# Side-chain replacements in an antibody Fv against a bacterial lipoyl-binding domain

The surface covered by this antibody Fv was a patch of short β-strands and connecting loops on a bacterial lipoyl-binding domain-containing protein. It offered a mixture of aliphatic side chains, acidic groups and exposed backbone. None of the antibodies described here was made or assayed, so every structure and every effect on binding is a prediction.

Target sequence: MSTSDLLSEMPGSVVSIEKTVGDSVEADETILVIEAMKMEIPVAAPRAGKISTILVGPGDQISEGQKLAVIEF

Starting Fv: VH: QVQLVQSGAEVKKPGASVKVSCKASGYTFLSRAMHWVRQAPGQGLEWMGRINPYSGETKYAPRLQDRVTMTRDTSTSTVYMELSSLRSEDTAVYYCAREDRGGSLDYWGQGTTVTVSS VL: DVVMTQSPLSLPVTLGQPASISCKSSQSLSTPYRENLFHWFQQRPGQSPRRLIYKVSSRASGVPDRFSGSGSGTDFTLKISRVEAEDVGVYYCMQNDKGRATFGQGTRLEIK

The predicted pose of the binder on its target:
């Protein structure tokens, strides 16, 4: 069992959560959306896997490099 | 099954503080934000604030932000709401409520009655 | 802050008849992702509130299909197709944009 952390590439705030723990996702499938630089930016799975944890919700402030979710593959 | 169990009723005098606890079970505590909502007798729901139990980040209603503090203890899966400088208008039932993925509140505690009287 | 305004505040209804509750937000919630941050709650007499409709139109588990939600932008509606005695209580709308929730004033539904 391997896991990968889904990290934010930039500071911003969470707009919405698009997936639930236990969902299977494909590469590039949107997991959540952040607002940064006045834009809504989808944060996508880097590769196929299953979401094991989501650590943020709407309105959370996030820092660059912050863990947002954990994906199992 | 998800449960949110709150601490018992409190009677306080004006100027005191109260700290209400909300113990969560039946889910991954760190994965869901917790909200606090109060309801004065005969009144509607008033949002007080939110805590992310993973990061500890809080957001508070502007009317309360100088008097409310929300914390959590990850080892006991418990969130706390502390309200200071109590006034009679703080008499209310205080609820904790778990955030769902859509930003709604899917499970609510049983409520904690706080009575502020001289 | 976003102000949620419900109408009516008091709603007497004859058993078996439809009911409709309006909620208007002071700011538009009209991006695809932000519209999903609007919700309805029911509070029966003497009980904690419960989730009723989430993400505008999704019924919570255990909510009968006579309840429906709709809306977009600033205007949202909760409908009950046939009111039953167990529907007595207060209904609240809520938005949760930017992690700062606000509730409407509540609509008290009563059987006349």
């Amino acid at each position: 069992m391997s896991t990968s952390d889904l990290l934010s590439e930039m500071p911003g705030s969470v707009v919405s959560i698009e997936k639930t723990v236990g969902d299977s996702v494909e590469a590039d499938e949107t997991i959540l959306v952040i607002e940064a630089m006045k834009m809504e930016i989808p944060v996508a799975a880097p590769r196929a896997g299953k979401i094991s944890t989501i650590l943020v919700g709407p309105g959370d402030q996030i820092s660059e490099g912050q863990k947002l979710a954990v994906i199992e593959f | 099954q998800v449960q949110l169990v709150q601490s018992g009723a409190e009677v306080k005098k004006p100027g005191a503080s109260v700290k209400v606890s909300c113990k969560a079970s039946g889910y991954t505590f760190l994965s869901r934000a917790m909200h606090w909502v109060r309801q004065a007798p005969g009144q509607g729901l008033e949002w007080m604030g939110r805590i992310n139990p993973y990061s500890g980040e809080t957001k508070y209603a502007p009317r309360l932000q100088d008097r409310v503090t929300m914390t959590r203890d990850t080892s006991t899966s418990t969130v706390y709401m502390e309200l200071s400088s109590l006034r009679s208008e703080d008499t209310a039932v205080y609820y904790c409520a778990r955030e769902d993925r859509g930003g709604s509140l899917d499970y609510w505690g049983q409520g904690t009655t706080v009575t502020v009287s001289s | 802050d976003v102000v949620m305004t419900q109408s009516p505040l008091s709603l007497p209804v004859t058993l078996g008849q439809p009911a409709s509750i309006s909620c208007k937000s002071s700011q538009s919630l009209s991006t695809p992702y932000r519209e999903n941050l609007f919700h309805w709650f029911q509070q029966r007499p003497g009980q904690s509130p419960r989730r009723l409709i989430y993400k505008v139109s999704s019924r919570a588990s255990g909510v009968p299909d006579r309840f429906s939600g709709s809306g977009s932008g600033t205007d949202f509606t909760l409908k009950i197709s046939r009111v039953e005695a167990e529907d007595v209580g207060v209904y609240y709308c809520m938005q949760n944009d930017k992690g700062r929730a606000t509730f409407g004033q509540g609509t008290r539904l009563e059987i006349k």

Residues are numbered sequentially along each chain, with no antibody numbering scheme. In the starting model, CDR-H2 lay along the target segment from Leu55 to Gln61, CDR-H3 reached target Ile17 and Ile54, and CDR-L1 met target Glu18, Val33, Glu40 and Pro58. Each round made one or two replacements in the best design so far, the incumbent, and was judged against it.

## Round 1: light-chain L37V

Within the Fv, the light-chain L37V replacement was predicted to decrease affinity sharply. Leu37, in CDR-L1, had rested against target Pro58, and with valine the Fv could no longer be placed reliably on the target. Valine is one carbon shorter and may have failed to reach the proline ring. The starting design remained the incumbent.

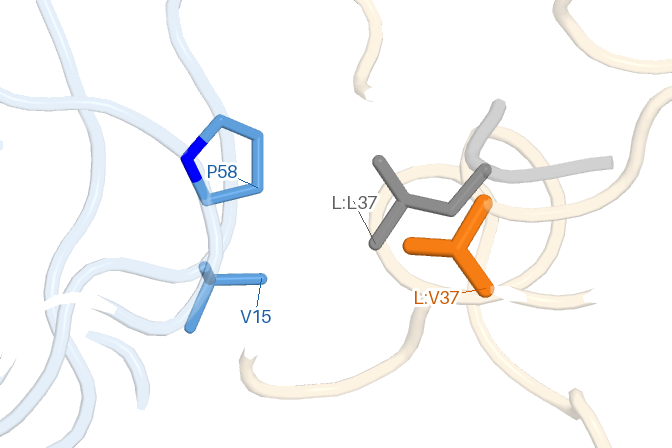
Light-chain L37V, with the old side chain in gray, the new one in orange, and target Val15 and Pro58 in blue. Throughout, dashed lines are the polar contacts of just the one model drawn; the discussion ignores those that don't recur across predictions.

## Round 2: light-chain L37I

According to the structural model, light-chain L37I greatly decreased binding. Isoleucine has the same size and much the same hydrophobicity as leucine, yet it too gave no trustworthy complex. Both valine and isoleucine branch at the β-carbon, which suggests that the fit against target Pro58 depended on leucine's shape. Leu37 stayed.

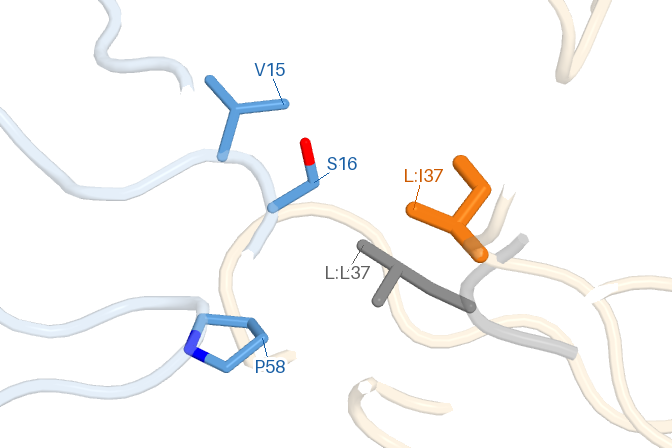
Light-chain L37I beside target Val15, Ser16 and Pro58.

## Round 3: heavy-chain R101H

Given heavy-chain R101H, the variant was expected to surpass the incumbent in binding by a wide margin. Arg101, in CDR-H3, had lain against target Ile17 and Ile54, and histidine kept those contacts while adding target Thr20. A compact, flat ring probably suited this largely nonpolar spot better than a long, charged side chain.

Elsewhere, light-chain Gly99 gained a backbone-to-backbone hydrogen bond with target Pro58, while heavy-chain Arg50 lost its bond to that proline's backbone. The variant became the incumbent.

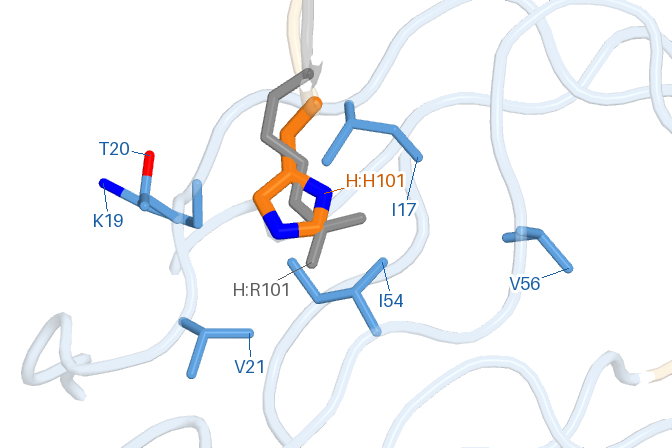
Heavy-chain R101H among target Ile17, Lys19, Thr20, Val21, Ile54 and Val56.

## Round 4: heavy-chain R50I

The heavy-chain R50I replacement caused a large drop in predicted affinity. Arg50, in CDR-H2, had formed a salt bridge with target Asp60, and the isoleucine variant found no well-defined binding mode. A short hydrocarbon offers a carboxylate neither charge nor hydrogen bonds, so loss of the ion pair was the likely cause. Arg50 was retained.

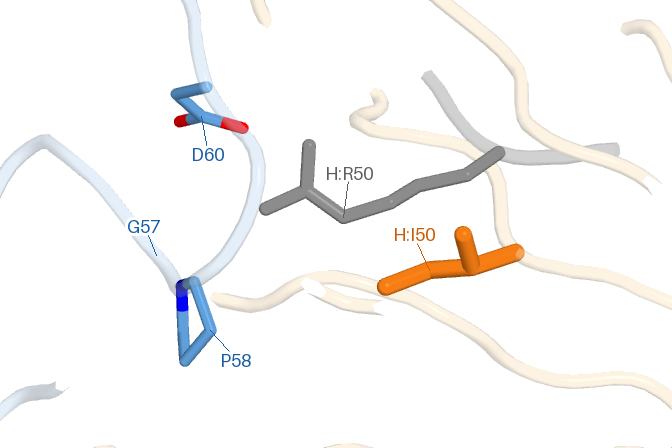
Heavy-chain R50I with target Gly57, Pro58 and Asp60.

## Round 5: heavy-chain H101V

In the structural model, heavy-chain H101V decreased binding. Where histidine had touched target Ile17, Thr20 and Ile54, valine reached only Ile54. Hydrophobicity alone was apparently not enough, and the side chain also had to span the patch. The incumbent kept His101.

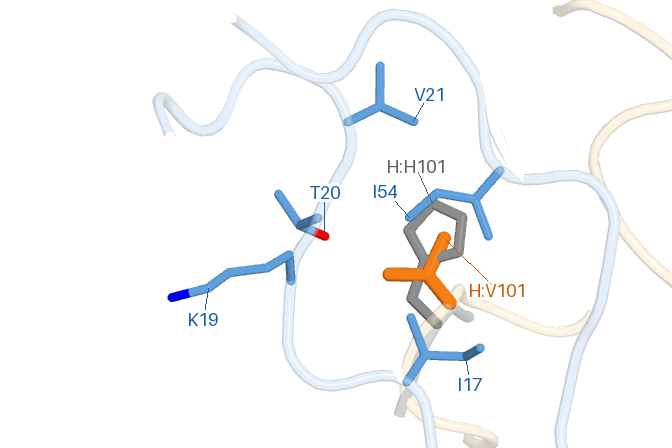
Heavy-chain H101V with target Ile17, Lys19, Thr20, Val21 and Ile54.

## Round 6: heavy-chain S31R

With heavy-chain S31R, the variant was expected to fall far short of the incumbent in binding. Ser31, in CDR-H1, had only grazed target Thr53 and Ile54, but arginine left the placement of the Fv uncertain. There may have been too little room for so large a side chain this close to the target strand. Serine stayed.

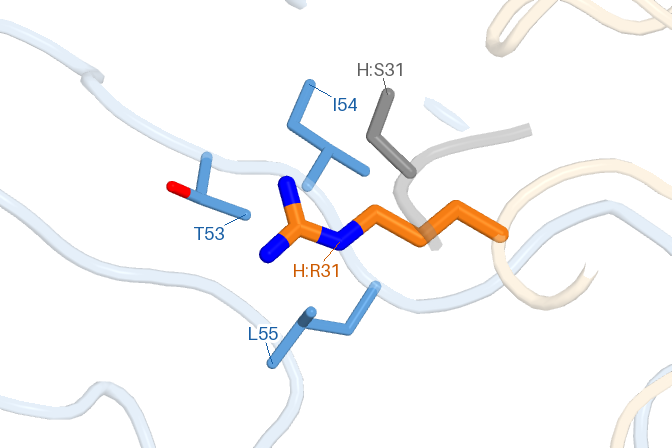
Heavy-chain S31R next to target Thr53, Ile54 and Leu55.

## Round 7: light-chain F38L

Within the Fv, light-chain F38L lowered the computed affinity. Neither phenylalanine nor leucine made a lasting contact with the target from this CDR-L1 position, so the contacts did not explain the result. The ring may have supported the loop that presents neighbouring light-chain Leu37. The replacement was dropped.

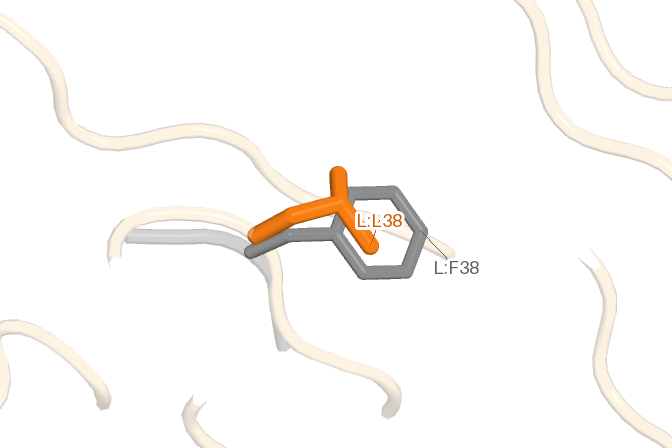
Light-chain F38L, with no target residue near enough to be drawn.

## Round 8: light-chain T31S

According to the model, light-chain T31S increased binding. Thr31, in CDR-L1, had hydrogen-bonded to target Glu40, and serine did the same, so the contacts gave no clear reason for the gain. Losing the methyl group perhaps let the hydroxyl approach the carboxylate more comfortably. The new incumbent carried this replacement alongside heavy-chain R101H.

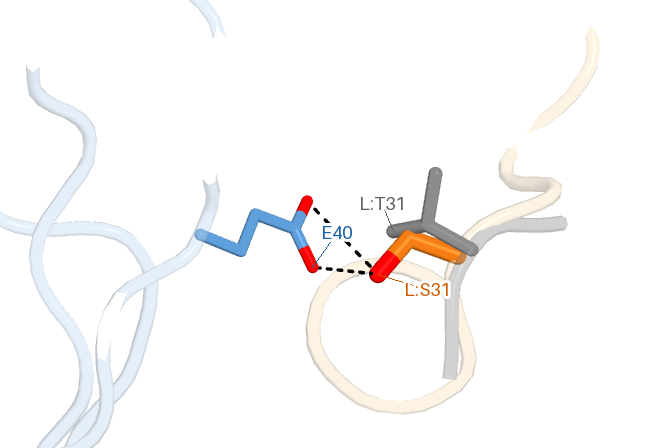
Light-chain T31S opposite target Glu40.

## Round 9: heavy-chain G103N + light-chain R34N

Given heavy-chain G103N + light-chain R34N, the variant was expected to bind much less well than the incumbent. Light-chain Arg34, in CDR-L1, had lain against target Val15 and formed salt bridges with target Glu35 and Glu40. Heavy-chain Gly103, in CDR-H3, had just brushed target Pro58.

No dependable complex emerged for the variant. Asparagine could not have replaced arginine's charge or reach, and adding a side chain at the glycine may have crowded the proline or strained the loop. The effects could not be separated, and neither replacement was kept.

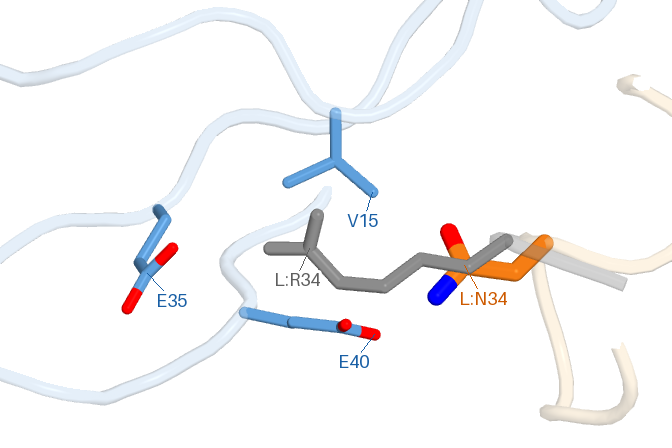
Light-chain R34N with target Val15, Glu35 and Glu40.

## Round 10: heavy-chain E57Q

The heavy-chain E57Q replacement raised the predicted affinity. Glu57, in CDR-H2, had touched target Asp60 and Gln61 and hydrogen-bonded to the Gln61 backbone, at the price of holding its negative charge close to that of Asp60. Glutamine kept the hydrogen bond and the packing with Gln61 and no longer contacted Asp60. Since the two side chains are nearly the same shape, relief of charge repulsion was the most plausible explanation. This variant became the incumbent.

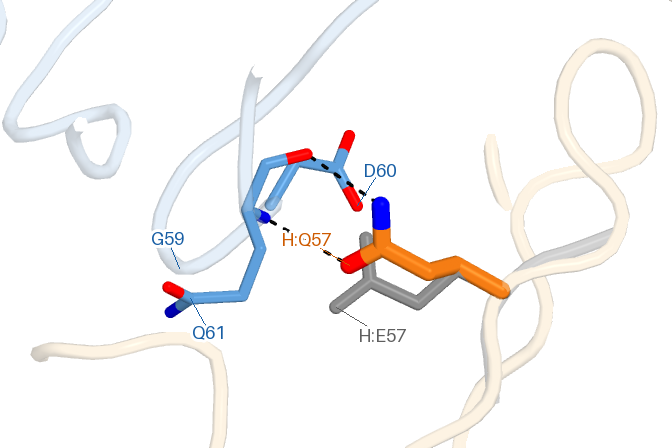
Heavy-chain E57Q beside target Gly59, Asp60 and Gln61.

## Round 11: heavy-chain Q57I + light-chain R34Y

According to the structural model, heavy-chain Q57I + light-chain R34Y severely decreased binding. The variant had no convincing docked arrangement, so only the old contacts offered clues. Isoleucine lacks the amide with which heavy-chain Gln57 could bond to the backbone of target Gln61. Tyrosine might still have covered target Val15, but it could not form salt bridges with target Glu35 and Glu40.

Both variants lacking light-chain Arg34 had thus fared badly, although each carried a second replacement that could have been responsible. The incumbent stood.

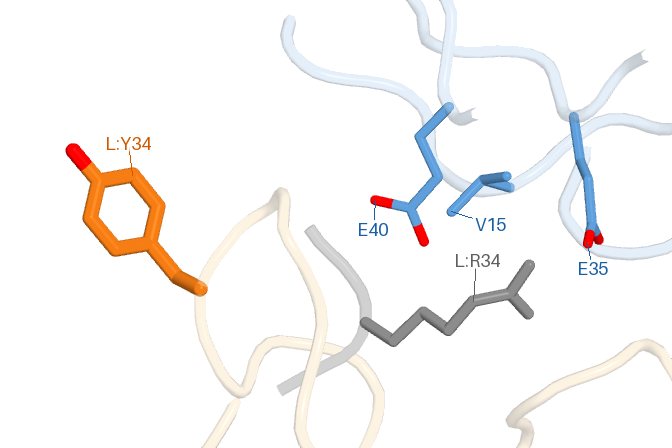
Light-chain R34Y, with the variant laid onto the earlier design's pose, near target Val15, Glu35 and Glu40.

## Round 12: heavy-chain K59T

With heavy-chain K59T, the variant was expected to roughly equal the incumbent in binding. Lys59, in CDR-H2, had touched target Gly59 and hydrogen-bonded to its backbone, whereas threonine made no persistent contact. The lysine's interactions apparently added little, perhaps because ordering and desolvating a flexible side chain cost about as much as they returned. The incumbent was unchanged.

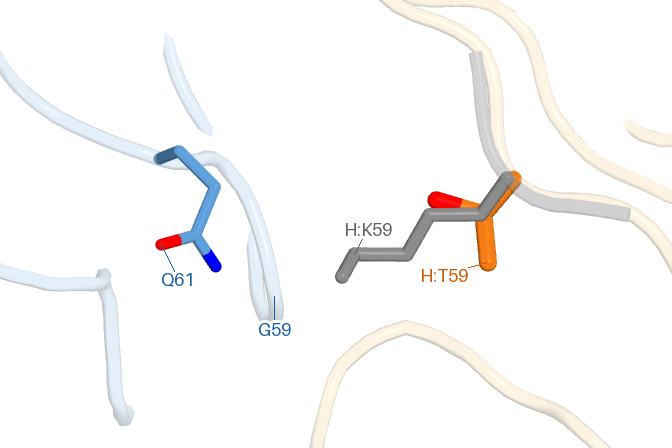
Heavy-chain K59T with target Gly59 and Gln61.

## Round 13: heavy-chain R32Y + A33I

Within the Fv, heavy-chain R32Y + A33I increased the predicted affinity. Neither of the original CDR-H1 residues had engaged the target consistently. Ile33 now sat against target Gly57, whose lack of a side chain leaves the backbone open to a larger partner, and Tyr32 lightly touched target Val21.

Nearby, heavy-chain Ser31 gained a hydrogen bond to the backbone of target Ile54, heavy-chain Arg50 recovered its bond to the backbone of target Pro58, and heavy-chain Asn52 lost its packing against target Asp60. The pair may have seated the loop more snugly, but neither replacement was tried alone. Both went into the incumbent.

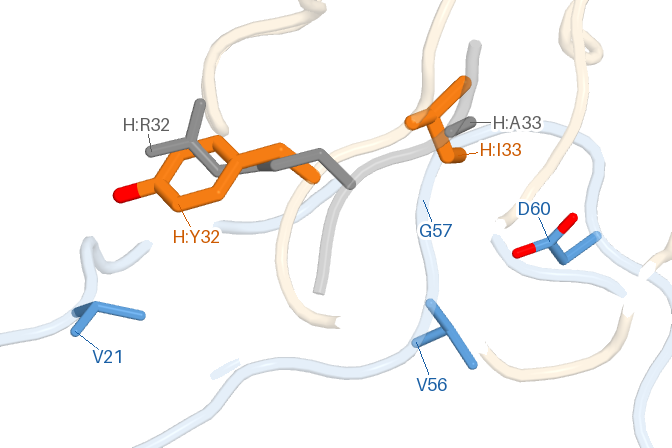
Heavy-chain R32Y + A33I with target Val21, Val56, Gly57 and Asp60.

## Round 14: heavy-chain H101E

In the model, heavy-chain H101E decreased binding. By this stage His101 contacted target Val21 as well as Ile17, Thr20 and Ile54. Glutamate still touched Ile17 and Thr20 and hydrogen-bonded to the Val21 backbone, but it gave up Ile54, and heavy-chain Ser31 lost its bond to that residue's backbone. The new hydrogen bond seemingly did not repay the lost packing and the cost of placing a charge among nonpolar side chains. His101 was kept.

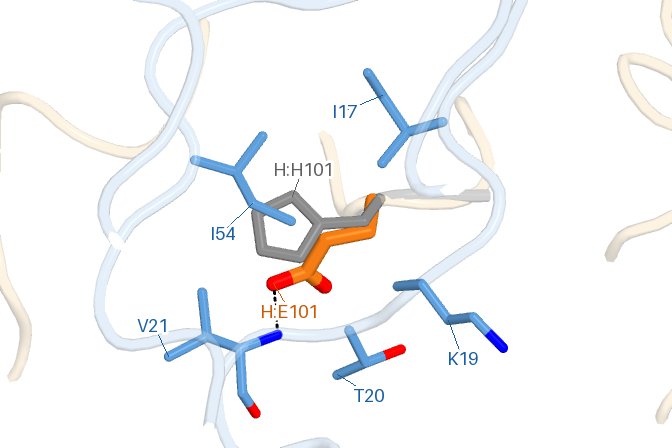
Heavy-chain H101E among target Ile17, Lys19, Thr20, Val21 and Ile54.

## Round 15: heavy-chain E99I

Given heavy-chain E99I, the variant was expected to fall far below the incumbent in binding. Glu99, in CDR-H3, had made only glancing contact with target Gly57 and Pro58. Isoleucine held no stable contact, and the backbone hydrogen bond between light-chain Gly99 and target Pro58 disappeared. So large an effect from so marginal a contact suggested that the glutamate helped organize the loops around the proline. It was retained.

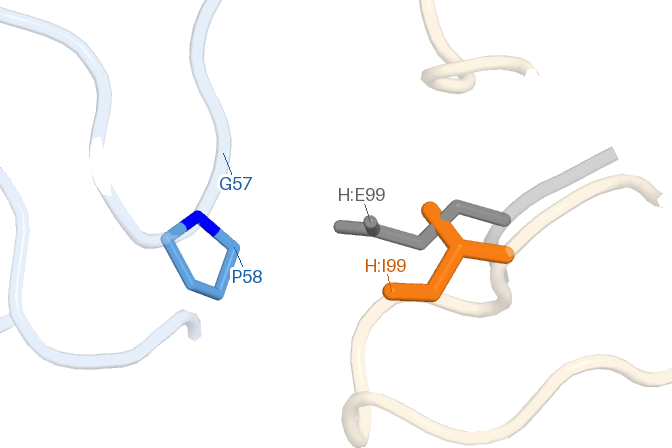
Heavy-chain E99I near target Gly57 and Pro58.

## Round 16: heavy-chain E99V

The heavy-chain E99V replacement reduced the computed affinity, though less severely than isoleucine had. Valine also failed to engage the target, and this time light-chain Leu37 lost its contact with target Pro58. Both β-branched, nonpolar replacements therefore disturbed a light-chain contact with the same proline, consistent with an indirect structural role for heavy-chain Glu99. The incumbent stayed as it was.

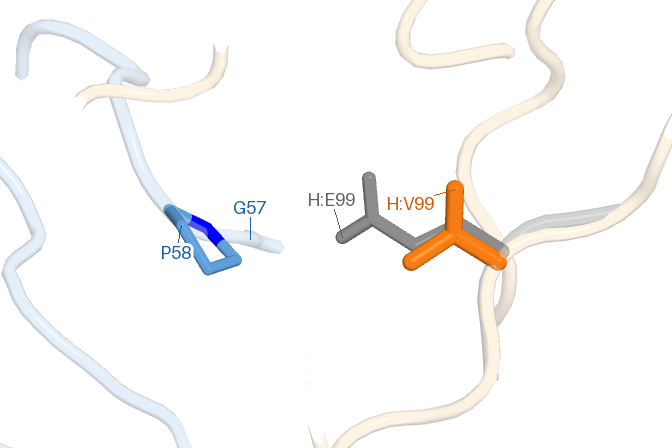
Heavy-chain E99V near target Gly57 and Pro58.

## The resulting Fv

The best design was the incumbent from round 13, which carried heavy-chain R32Y + A33I + E57Q + R101H and light-chain T31S. It was predicted to bind far better than the starting Fv, and its interface was modelled with confidence.

Final Fv: VH: QVQLVQSGAEVKKPGASVKVSCKASGYTFLSYIMHWVRQAPGQGLEWMGRINPYSGQTKYAPRLQDRVTMTRDTSTSTVYMELSSLRSEDTAVYYCAREDHGGSLDYWGQGTTVTVSS VL: DVVMTQSPLSLPVTLGQPASISCKSSQSLSSPYRENLFHWFQQRPGQSPRRLIYKVSSRASGVPDRFSGSGSGTDFTLKISRVEAEDVGVYYCMQNDKGRATFGQGTRLEIK

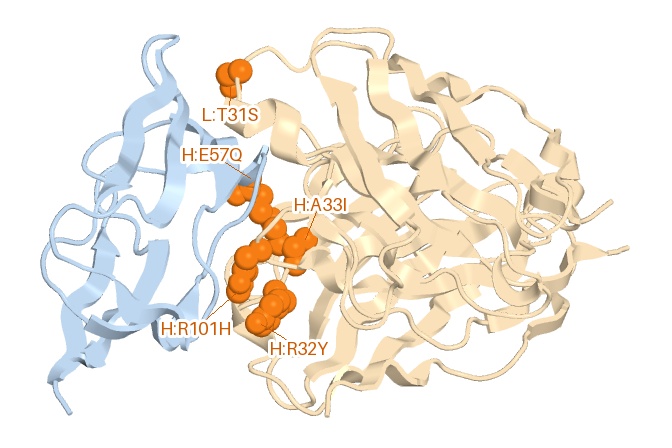
The whole final complex, with the target in pale blue, the Fv in pale orange and the side chains that differ from the start as orange spheres.

## What this target wants from a binder

The predictions favored a close fit around the target loop containing Gly57 and Pro58. Light-chain Leu37 and heavy-chain Ile33 supplied the packing, while heavy-chain Arg50 and the backbone of light-chain Gly99 bonded to the proline's backbone. Alongside, the small polar side chains of heavy-chain Ser31 and Asn52 met the backbone of target Ile54 and Leu55, and heavy-chain Tyr54 covered Leu55. On the patch formed by target Ile17, Thr20, Val21 and Ile54, histidine at heavy-chain position 101 was preferred to arginine, valine or glutamate.

At the target's acidic groups, the predictions favored positive or neutral polar partners. Target Asp60 was best served by arginine at heavy-chain position 50, with glutamine nearby at 57. Target Glu40 took a small hydroxyl from light-chain Ser31 and, together with target Glu35, paired with light-chain Arg34, whose contribution was never isolated.

The models argued against a negative charge beside target Asp60, β-branched residues at light-chain position 37 or heavy-chain position 99, and a bulky arginine at heavy-chain position 31. Visible contact was an imperfect guide to importance: heavy-chain Lys59 could give up its hydrogen bond at little predicted cost, whereas heavy-chain Glu99 and light-chain Phe38, with little or no target contact, were better left in place.